Designing an antibody Fv against the ENTH domain of At2g01920

The target is the ENTH domain of the putative clathrin assembly protein At2g01920 from Arabidopsis thaliana: LITATDEKFTAAVIKATSHNDVSMDIENVQFIYRYIQSNPSSFKPIIRAVSLRVEHTRNWTVALKCLMLLHGLFFSGIMTVDSIGRLPFDLSGFGRRKSRFSRTGRFNIFVRAYFMFLDERSILYYNKNMIR

The starting Fv, with its heavy chain (HC) and light chain (LC) each numbered sequentially: VH: QVQLVQSGAEVKKPGASVKVSCKAFGYSFIVYNMHWVRQAPGQGLEWVGWIFPYDGDTKYAQKFQGRVTMTRDTSISTAYMELSRLRSDDTAVYYCARLGSPDDYPRNPVWGQGTMVTVSS VL: DIQMTQSPSSVSASVGDRVTIACRASQDIDDDLNWYQQRPGKAPQLLIYAADDLQSGVPSRFSGSGSGTDFTLTINSLQPEDFATYYCQQDNSNPYTFGGGTKLEIK

Here is the predicted structure of the unmutated complex.
Amino acid sequence: LITATDEKFTAAVIKATSHNDVSMDIENVQFIYRYIQSNPSSFKPIIRAVSLRVEHTRNWTVALKCLMLLHGLFFSGIMTVDSIGRLPFDLSGFGRRKSRFSRTGRFNIFVRAYFMFLDERSILYYNKNMIR
Amino acid sequence: QVQLVQSGAEVKKPGASVKVSCKAFGYSFIVYNMHWVRQAPGQGLEWVGWIFPYDGDTKYAQKFQGRVTMTRDTSISTAYMELSRLRSDDTAVYYCARLGSPDDYPRNPVWGQGTMVTVSS
Amino acid sequence: DIQMTQSPSSVSASVGDRVTIACRASQDIDDDLNWYQQRPGKAPQLLIYAADDLQSGVPSRFSGSGSGTDFTLTINSLQPEDFATYYCQQDNSNPYTFGGGTKLEIK
């Protein structure tokens, strides 16, 4: 199911997006970005690892960290990576089984909104590049 | 099939150390934390710590800090827990487990069969 | 460290009864609360994760509820195989911690 190379990328993404730490692991995130810059062929496997991580979590902290990871990758201005258009996962329904009045439910609402923002921005950025 | 197989029972004297092994089969060893949980005879479950085999990062319960060392050998998919300066109240069954976390859905926990460590004079 | 307090420490019940077990965390753990069942001589088995999500293969008579600090496990219509010890466990923060257990005995 997971190849040896994909295992390393999966583990790095898990480390960067763990709920066990309050804040994002900045050093691990920077490692991932530098690795992509030095090894462009790792871009797609790493995006796949993030996508799988996002699709298999129900923890809002993990989902948020995954979105932040991609936000920096695509839109910080620091990374030079290809635009991908629509994000390769769908968080528009994230956490809908929880009450919107609970603490977790409120963060799930934020995750959904943030996903929609990033997805829309990614689509617009792709279309701009394709026209030009 | 996914399973965790632990080393056999150990009998130790107070002051000695014990090293329990846990070999993983059937899943990607480096992408899941490996937890260690112990249970003294007739007592509840007590979390000892975890290791993340990818980079060897560990977290230990405060009670065991300074006496426990968790390591792994990724080439043979095996985790280890070493407990030093053993006392009689360290007598317990020690489990390794892939417990999962809030990070995973759906959950697929796996427990080893347990290793009895007896500390007696 | 997050303390997990279970109550009661034991309960006697009959087949067919409804049993509720409580677990309280010393601080807010969102819904990062798991319930395990342990039969004598066996490793624990996960019943409920994320407070209210039923693990695959677990009978629907088991249910969980709660968030924040107060959680419950409910067993509807007890069966003979349900007589075991039940543990809650938080995985919100290190160190992960277990409740003291609740032994469910046949009356």
């Amino acid at each position: 199911l997971i190849t040896a190379t994909d295992e390393k990328f999966t583990a790095a993404v898990i480390k960067a997006t763990s709920h066990n730490d309050v804040s994002m692991d900045i050093e691990n995130v920077q490692f991932i970005y530098r690795y992509i810059q030095s090894n462009p062929s790792s871009f797609k496997p790493i995006i796949r690892a993030v996508s799988l991580r996002v699709e298999h979590t129900r923890n809002w902290t993990v989902a948020l960290k995954c979105l932040m990871l991609l936000h920096g990758l695509f839109f910080s201005g620091i990374m030079t990576v290809d635009s991908i258009g629509r994000l390769p996962f769908d968080l528009s329904g994230f956490g809908r089984r929880k009450s919107r009045f609970s603490r977790t439910g409120r963060f799930n609402i934020f995750v959904r909104a943030y996903f929609m923002f990033l997805d829309e921005r990614s689509i617009l950025y792709y279309n701009k590049n394709m026209i030009r | 099939q996914v399973q965790l197989v632990q080393s056999g029972a150990e009998v130790k004297k107070p002051g000695a150390s014990v090293k329990v092994s846990c070999k993983a089969f059937g899943y990607s060893f480096i992408v899941y934390n490996m937890h260690w949980v112990r249970q003294a005879p007739g007592q509840g479950l007590e979390w000892v710590g975890w290791i993340f085999p990818y980079d060897g990062d560990t977290k230990y319960a405060q009670k065991f800090q300074g006496r426990v060392t968790m390591t792994r050998d990724t080439s043979i998919s095996t985790a280890y827990m070493e407990l030093s300066r053993l006392r009689s109240d360290d007598t317990a069954v020690y489990y390794c487990a892939r417990l999962g976390s809030p990070d995973d859905y759906p959950r697929n926990p796996v427990w080893g069969q347990g290793t009895m460590v007896t500390v007696s004079s | 460290d997050i303390q997990m307090t279970q109550s009661p420490s034991s309960v006697s019940a009959s087949v067919g009864d409804r049993v509720t077990i409580a677990c309280r965390a010393s601080q807010d753990i969102d819904d990062d609360l798991n319930w395990y069942q342990q039969r004598p001589g066996k490793a624990p088995q996960l019943l409920i994760y994320a407070a209210d999500d039923l693990q695959s293969g677990v009978p629907s008579r088991f249910s969980g509820s709660g968030s924040g600090t107060d959680f419950t496990l409910t067993i509807n219509s007890l069966q003979p195989e349900d007589f075991a010890t039940y543990y809650c466990q938080q995985d919100n923060s290190n160190p992960y911690t277990f409740g003291g257990g609740t032994k469910l005995e046949i009356k």

All structures and binding outcomes here are computed predictions, and none has been measured.

Q: With LC Asn92 to Leu, is binding to the target tightened or loosened?

A: Seemingly neither, as predicted, so the starting design remains the reference, the best design so far. In CDR-L3, Asn92 only grazes His19 in a target loop. Leu92 hydrogen bonds to that histidine through its backbone, which does not call for a leucine side chain. Meanwhile HC Tyr105 loses its backbone hydrogen bond with target His56, so gains and losses may cancel.

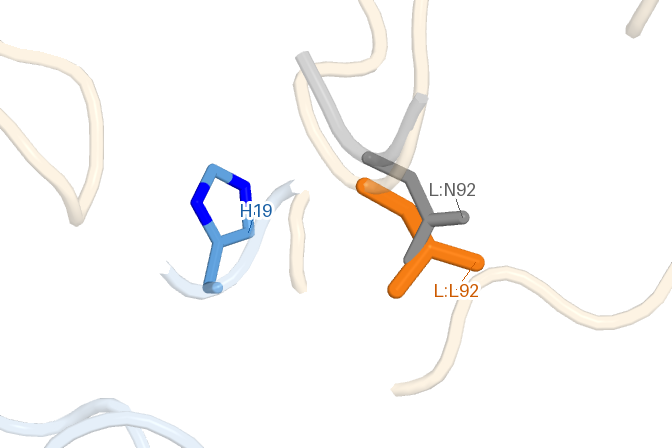
LC Asn92 to Leu beside target His19, with the old side chain in gray, the new one in orange and the target in blue. The close-ups each come from a single predicted structure, whose polar contacts are dashed; only those that persist from model to model count as bonds in the text.

Q: What is the expected outcome of LC Asp53 to Tyr relative to the reference?

A: Likely comparable, and the edit is dropped. This CDR-L2 aspartate forms salt bridges with Arg58 and Arg97 in the target's loops. Tyrosine hydrogen bonds to the same arginines and lies against them, while neighboring LC Asp52 loses its bridge to Arg97. The ring and hydroxyl appear to repay roughly what the lost charge costs.

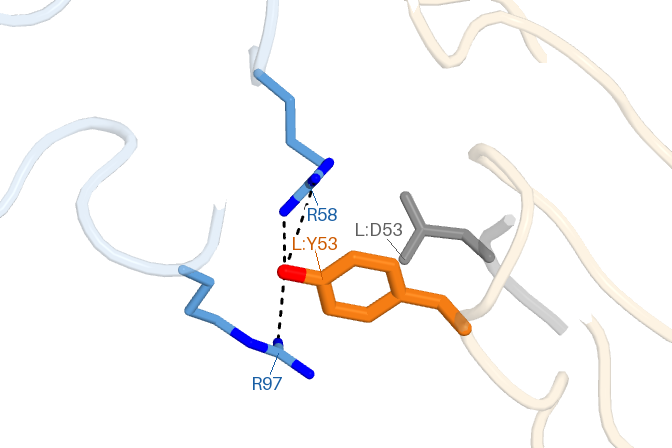
LC Asp53 to Tyr, with target Arg58 and Arg97.

Q: Is the HC Tyr54 to Gly candidate worth synthesizing if the goal is tighter binding?

A: No, it is predicted to bind worse, and the reference stands. Tyr54 in CDR-H2 rests on Lys8 and Ala11 of a target helix, whereas glycine hardly reaches Ala11. Nearby, HC Ser28 and Val31 give up their packing against target Glu7. Removing the ring probably leaves part of the helix uncovered and lets the adjoining loop shift.

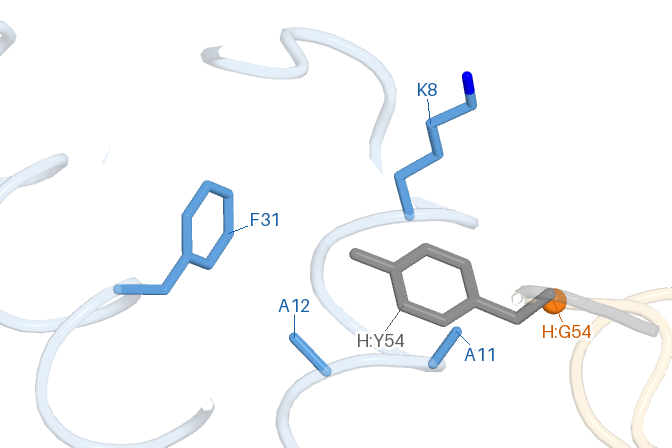
HC Tyr54 to Gly, with target Lys8, Ala11, Ala12 and Phe31.

Q: With HC Asp103 to His, LC Asp30 to Trp and LC Asp31 to Tyr together, is binding tightened or loosened?

A: Greatly loosened, according to the prediction, and none of the edits is kept. In the reference, HC Asp103 in CDR-H3 hydrogen bonds to target His19 and pairs with target Arg53. In CDR-L1, Asp31 pairs with target Lys98, and Asp30 skims target Trp60 and Thr104. The candidate cannot be placed reliably on the target, so its contacts are unknown. Trading acids for bulky rings plausibly suits this basic surface poorly, but no single edit can be blamed.

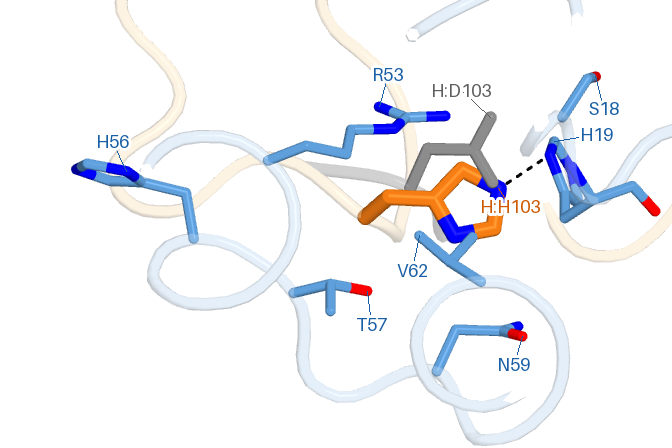
HC Asp103 to His, with target residues including His19, Arg53 and Val62.

Q: How is HC Val31 to Leu expected to compare with the reference?

A: Likely slightly improved, and this candidate becomes the reference. Val31 in CDR-H1 sits against Glu7, Thr10 and Ala11 of the target helix. Leucine keeps those contacts and also reaches target Ile14. A little more buried nonpolar surface is a reasonable explanation for the small gain.

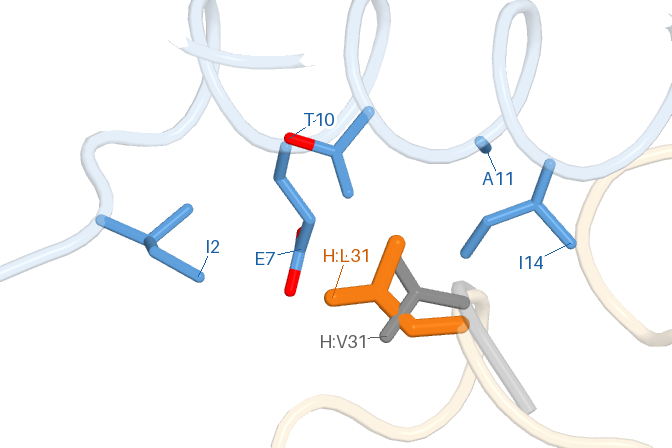
HC Val31 to Leu, with target Ile2, Glu7, Thr10, Ala11 and Ile14.

Q: Would LC Asn94 to Ile be worth making for tighter binding?

A: Probably not; predicted binding looks unchanged, and the reference stays. Asn94 in CDR-L3 brushes target Asn20, and isoleucine settles against it more fully. However, CDR-H3 loses some packing against target His19 and Arg53. A nonpolar side chain may also have little to gain beside a polar loop residue.

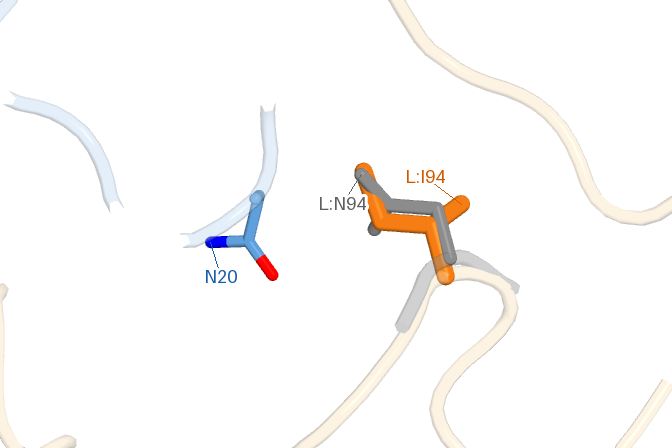
LC Asn94 to Ile, with target Asn20.

Q: Does HC Tyr54 to Asn tighten binding or loosen it?

A: It loosens it, by the look of the prediction, so tyrosine stays. Asparagine touches target Ala11, as tyrosine does in the current reference. Around it, though, HC Ser28 and Leu31 lose their packing against target Glu7, and HC Phe52 leaves target Ile14. Together with the glycine result, this suggests that the large ring helps seat its neighbors on the helix.

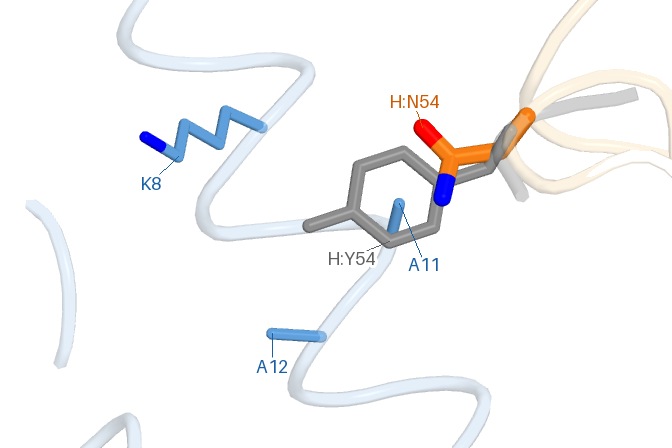
HC Tyr54 to Asn, with target Lys8, Ala11 and Ala12.

Q: What should we expect from HC Asp103 to Glu?

A: Computed binding is comparable to the reference, and the edit is not kept. The longer acid preserves the salt bridge with target Arg53 and the hydrogen bonding to His19, and adds a bond to Ser18. HC Pro102 and LC Asp91, however, lose their contacts with target His19. The site seems to accept either acid, with no net benefit from extra reach.

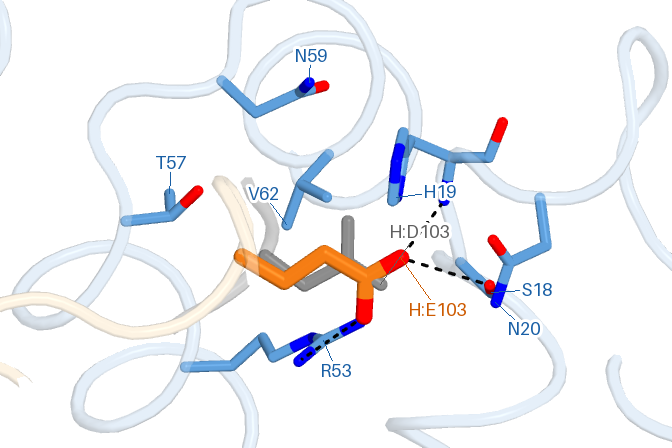
HC Asp103 to Glu, with target residues including Ser18, His19, Arg53 and Val62.

Q: Is LC Asp52 to Gln worth synthesizing for a tighter binder?

A: Probably not; modelled binding is about the same, and the reference holds. In the reference, this CDR-L2 aspartate forms a salt bridge with target Arg97. Neutral glutamine scarcely meets that arginine, and LC Asp53 loses its bridge to it too. These pairings may contribute little, as is common for salt bridges that compete with water.

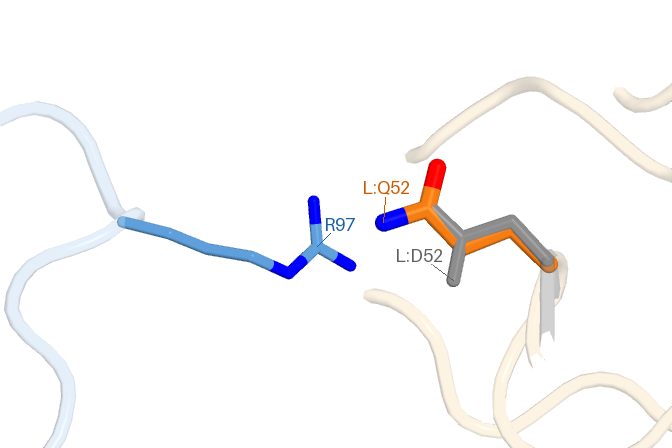
LC Asp52 to Gln near target Arg97, with the old binder laid onto the new pose.

Q: With HC Asn33 to His, HC Met34 to Ile and LC Gln55 to Glu, is binding tightened or loosened?

A: Tightened, the prediction says, and all three edits pass into the new reference. HC position 33 in CDR-H1 only grazes target Asn20, before and after. Neither HC position 34 beside it nor LC position 55 in CDR-L2 holds a lasting target contact in either design. Elsewhere, LC Asp28 gains a salt bridge with target Arg103, and HC Pro102 loses a backbone hydrogen bond to target Thr57. The effect may be indirect, but the contacts do not settle its cause or which edit matters.

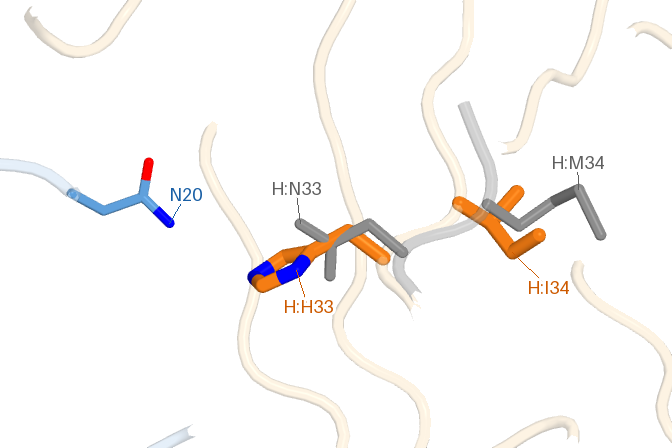
HC Asn33 to His and HC Met34 to Ile, with target Asn20.

Q: What is the expected outcome of HC Arg107 to Gly relative to the reference?

A: Likely improved, and this candidate takes over as the reference. Neither residue at this CDR-H3 position makes a persistent contact with the target. With glycine, however, HC Pro102 gains a backbone hydrogen bond to target Arg53, HC Tyr105 meets target Thr10, and HC Ile30 meets target Lys8. Glycine may let the loop settle into a better shape, and shedding a positive charge may help near a basic surface.

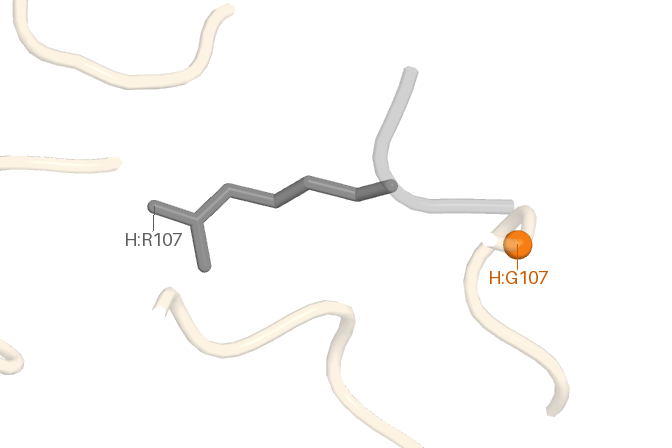
HC Arg107 to Gly, with the old binder laid onto the new pose and no target residue close enough to draw.

Q: Is a candidate combining HC Ile30 to Arg, HC Tyr54 to Lys and LC Tyr96 to Leu worth making for tighter binding?

A: No, it is predicted to bind far worse, and the reference is unchanged. HC Arg30 in CDR-H1 gains a salt bridge with target Glu7 but lacks isoleucine's contact with Lys8. Where HC Tyr54 now covers target Ala11, Ala12 and Lys15, lysine touches only Ala11. In CDR-L3, Leu96 cannot supply tyrosine's hydrogen bond to target Asn20. HC Ser28 also lets go of target Glu7. The loss fits the earlier results at HC position 54, although the edits' separate shares are unknown.

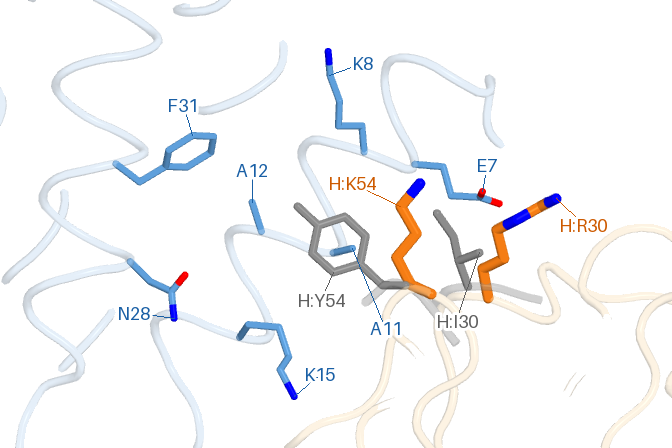
HC Tyr54 to Lys and HC Ile30 to Arg, with target residues including Glu7, Lys8, Ala11, Ala12 and Lys15.

Q: Does HC Pro102 to Lys tighten binding or loosen it?

A: Seemingly neither in the computed comparison, so proline stays. At this CDR-H3 position, both residues lie against target His19 and Asn59 and keep the backbone hydrogen bond to Arg53. LC Asp30 exchanges its salt bridge with target Arg103 for hydrogen bonding to Thr104. The backbone's placement may matter more here than the side chain.

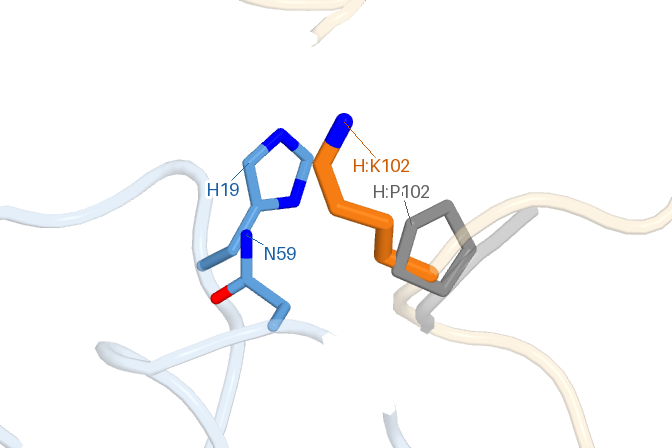
HC Pro102 to Lys, with target His19 and Asn59.

Q: How is HC Leu31 to Thr expected to fare against the reference?

A: Likely slightly impaired, so leucine is retained. Both side chains touch target Glu7, Thr10 and Ala11, and leucine no longer reaches Ile14 in this reference, so the contacts alone do not explain the difference. Threonine is smaller and more polar, and probably buries less nonpolar surface, which also fits leucine's edge over valine.

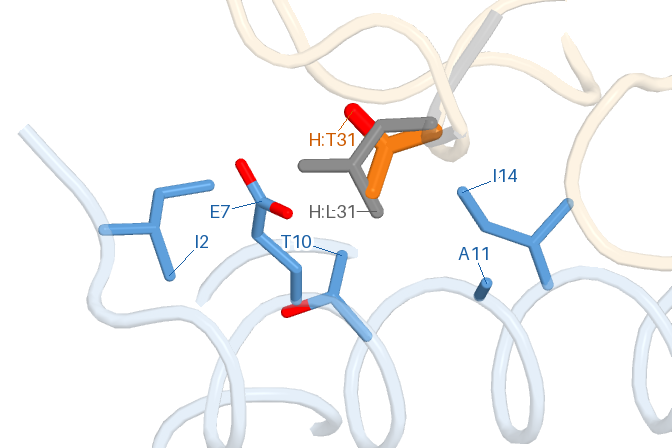
HC Leu31 to Thr, with target Ile2, Glu7, Thr10, Ala11 and Ile14.

The best design overall carries HC Val31 to Leu, HC Asn33 to His, HC Met34 to Ile, HC Arg107 to Gly and LC Gln55 to Glu. It is predicted to bind far better than the starting design, and its interface is modelled with confidence.

Its sequence: VH: QVQLVQSGAEVKKPGASVKVSCKAFGYSFILYHIHWVRQAPGQGLEWVGWIFPYDGDTKYAQKFQGRVTMTRDTSISTAYMELSRLRSDDTAVYYCARLGSPDDYPGNPVWGQGTMVTVSS VL: DIQMTQSPSSVSASVGDRVTIACRASQDIDDDLNWYQQRPGKAPQLLIYAADDLESGVPSRFSGSGSGTDFTLTINSLQPEDFATYYCQQDNSNPYTFGGGTKLEIK

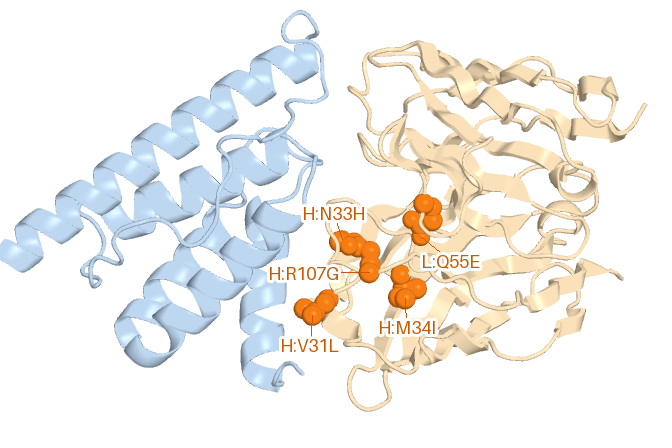
The whole final complex, with the target in pale blue, the binder in pale orange and the side chains that differ from the start as orange spheres.

Along the target helix from Glu7 to Lys15, the predictions favor nonpolar and aromatic cover, especially tyrosine at HC 54 and, more mildly, leucine at HC 31. HC Ile30 and Phe52 extend that cover, HC Ser28 hydrogen bonds to target Glu7, and HC Asp55 and Asp57 pair with target Lys15, though none of these is tested alone.

At target Ser18, His19 and Arg53, they favor an acid at HC 103, either Asp or Glu. Close by, the backbone of LC Asp91 holds target His19, and LC Tyr96 hydrogen bonds to target Asn20. LC aspartates 28, 30, 31, 52 and 53 face the target's basic Arg58, Arg97, Lys98 and Arg103, although either LC 52 or LC 53 can take a neutral hydrogen-bonding residue at little predicted cost.

Away from the main contacts, the predictions favor glycine over arginine at HC 107, and HC His33, HC Ile34 and LC Glu55 as a group. They argue against removing the ring at HC 54, replacing several interface acids with bulky rings at once, or giving up established packing and hydrogen bonds in exchange for a new salt bridge.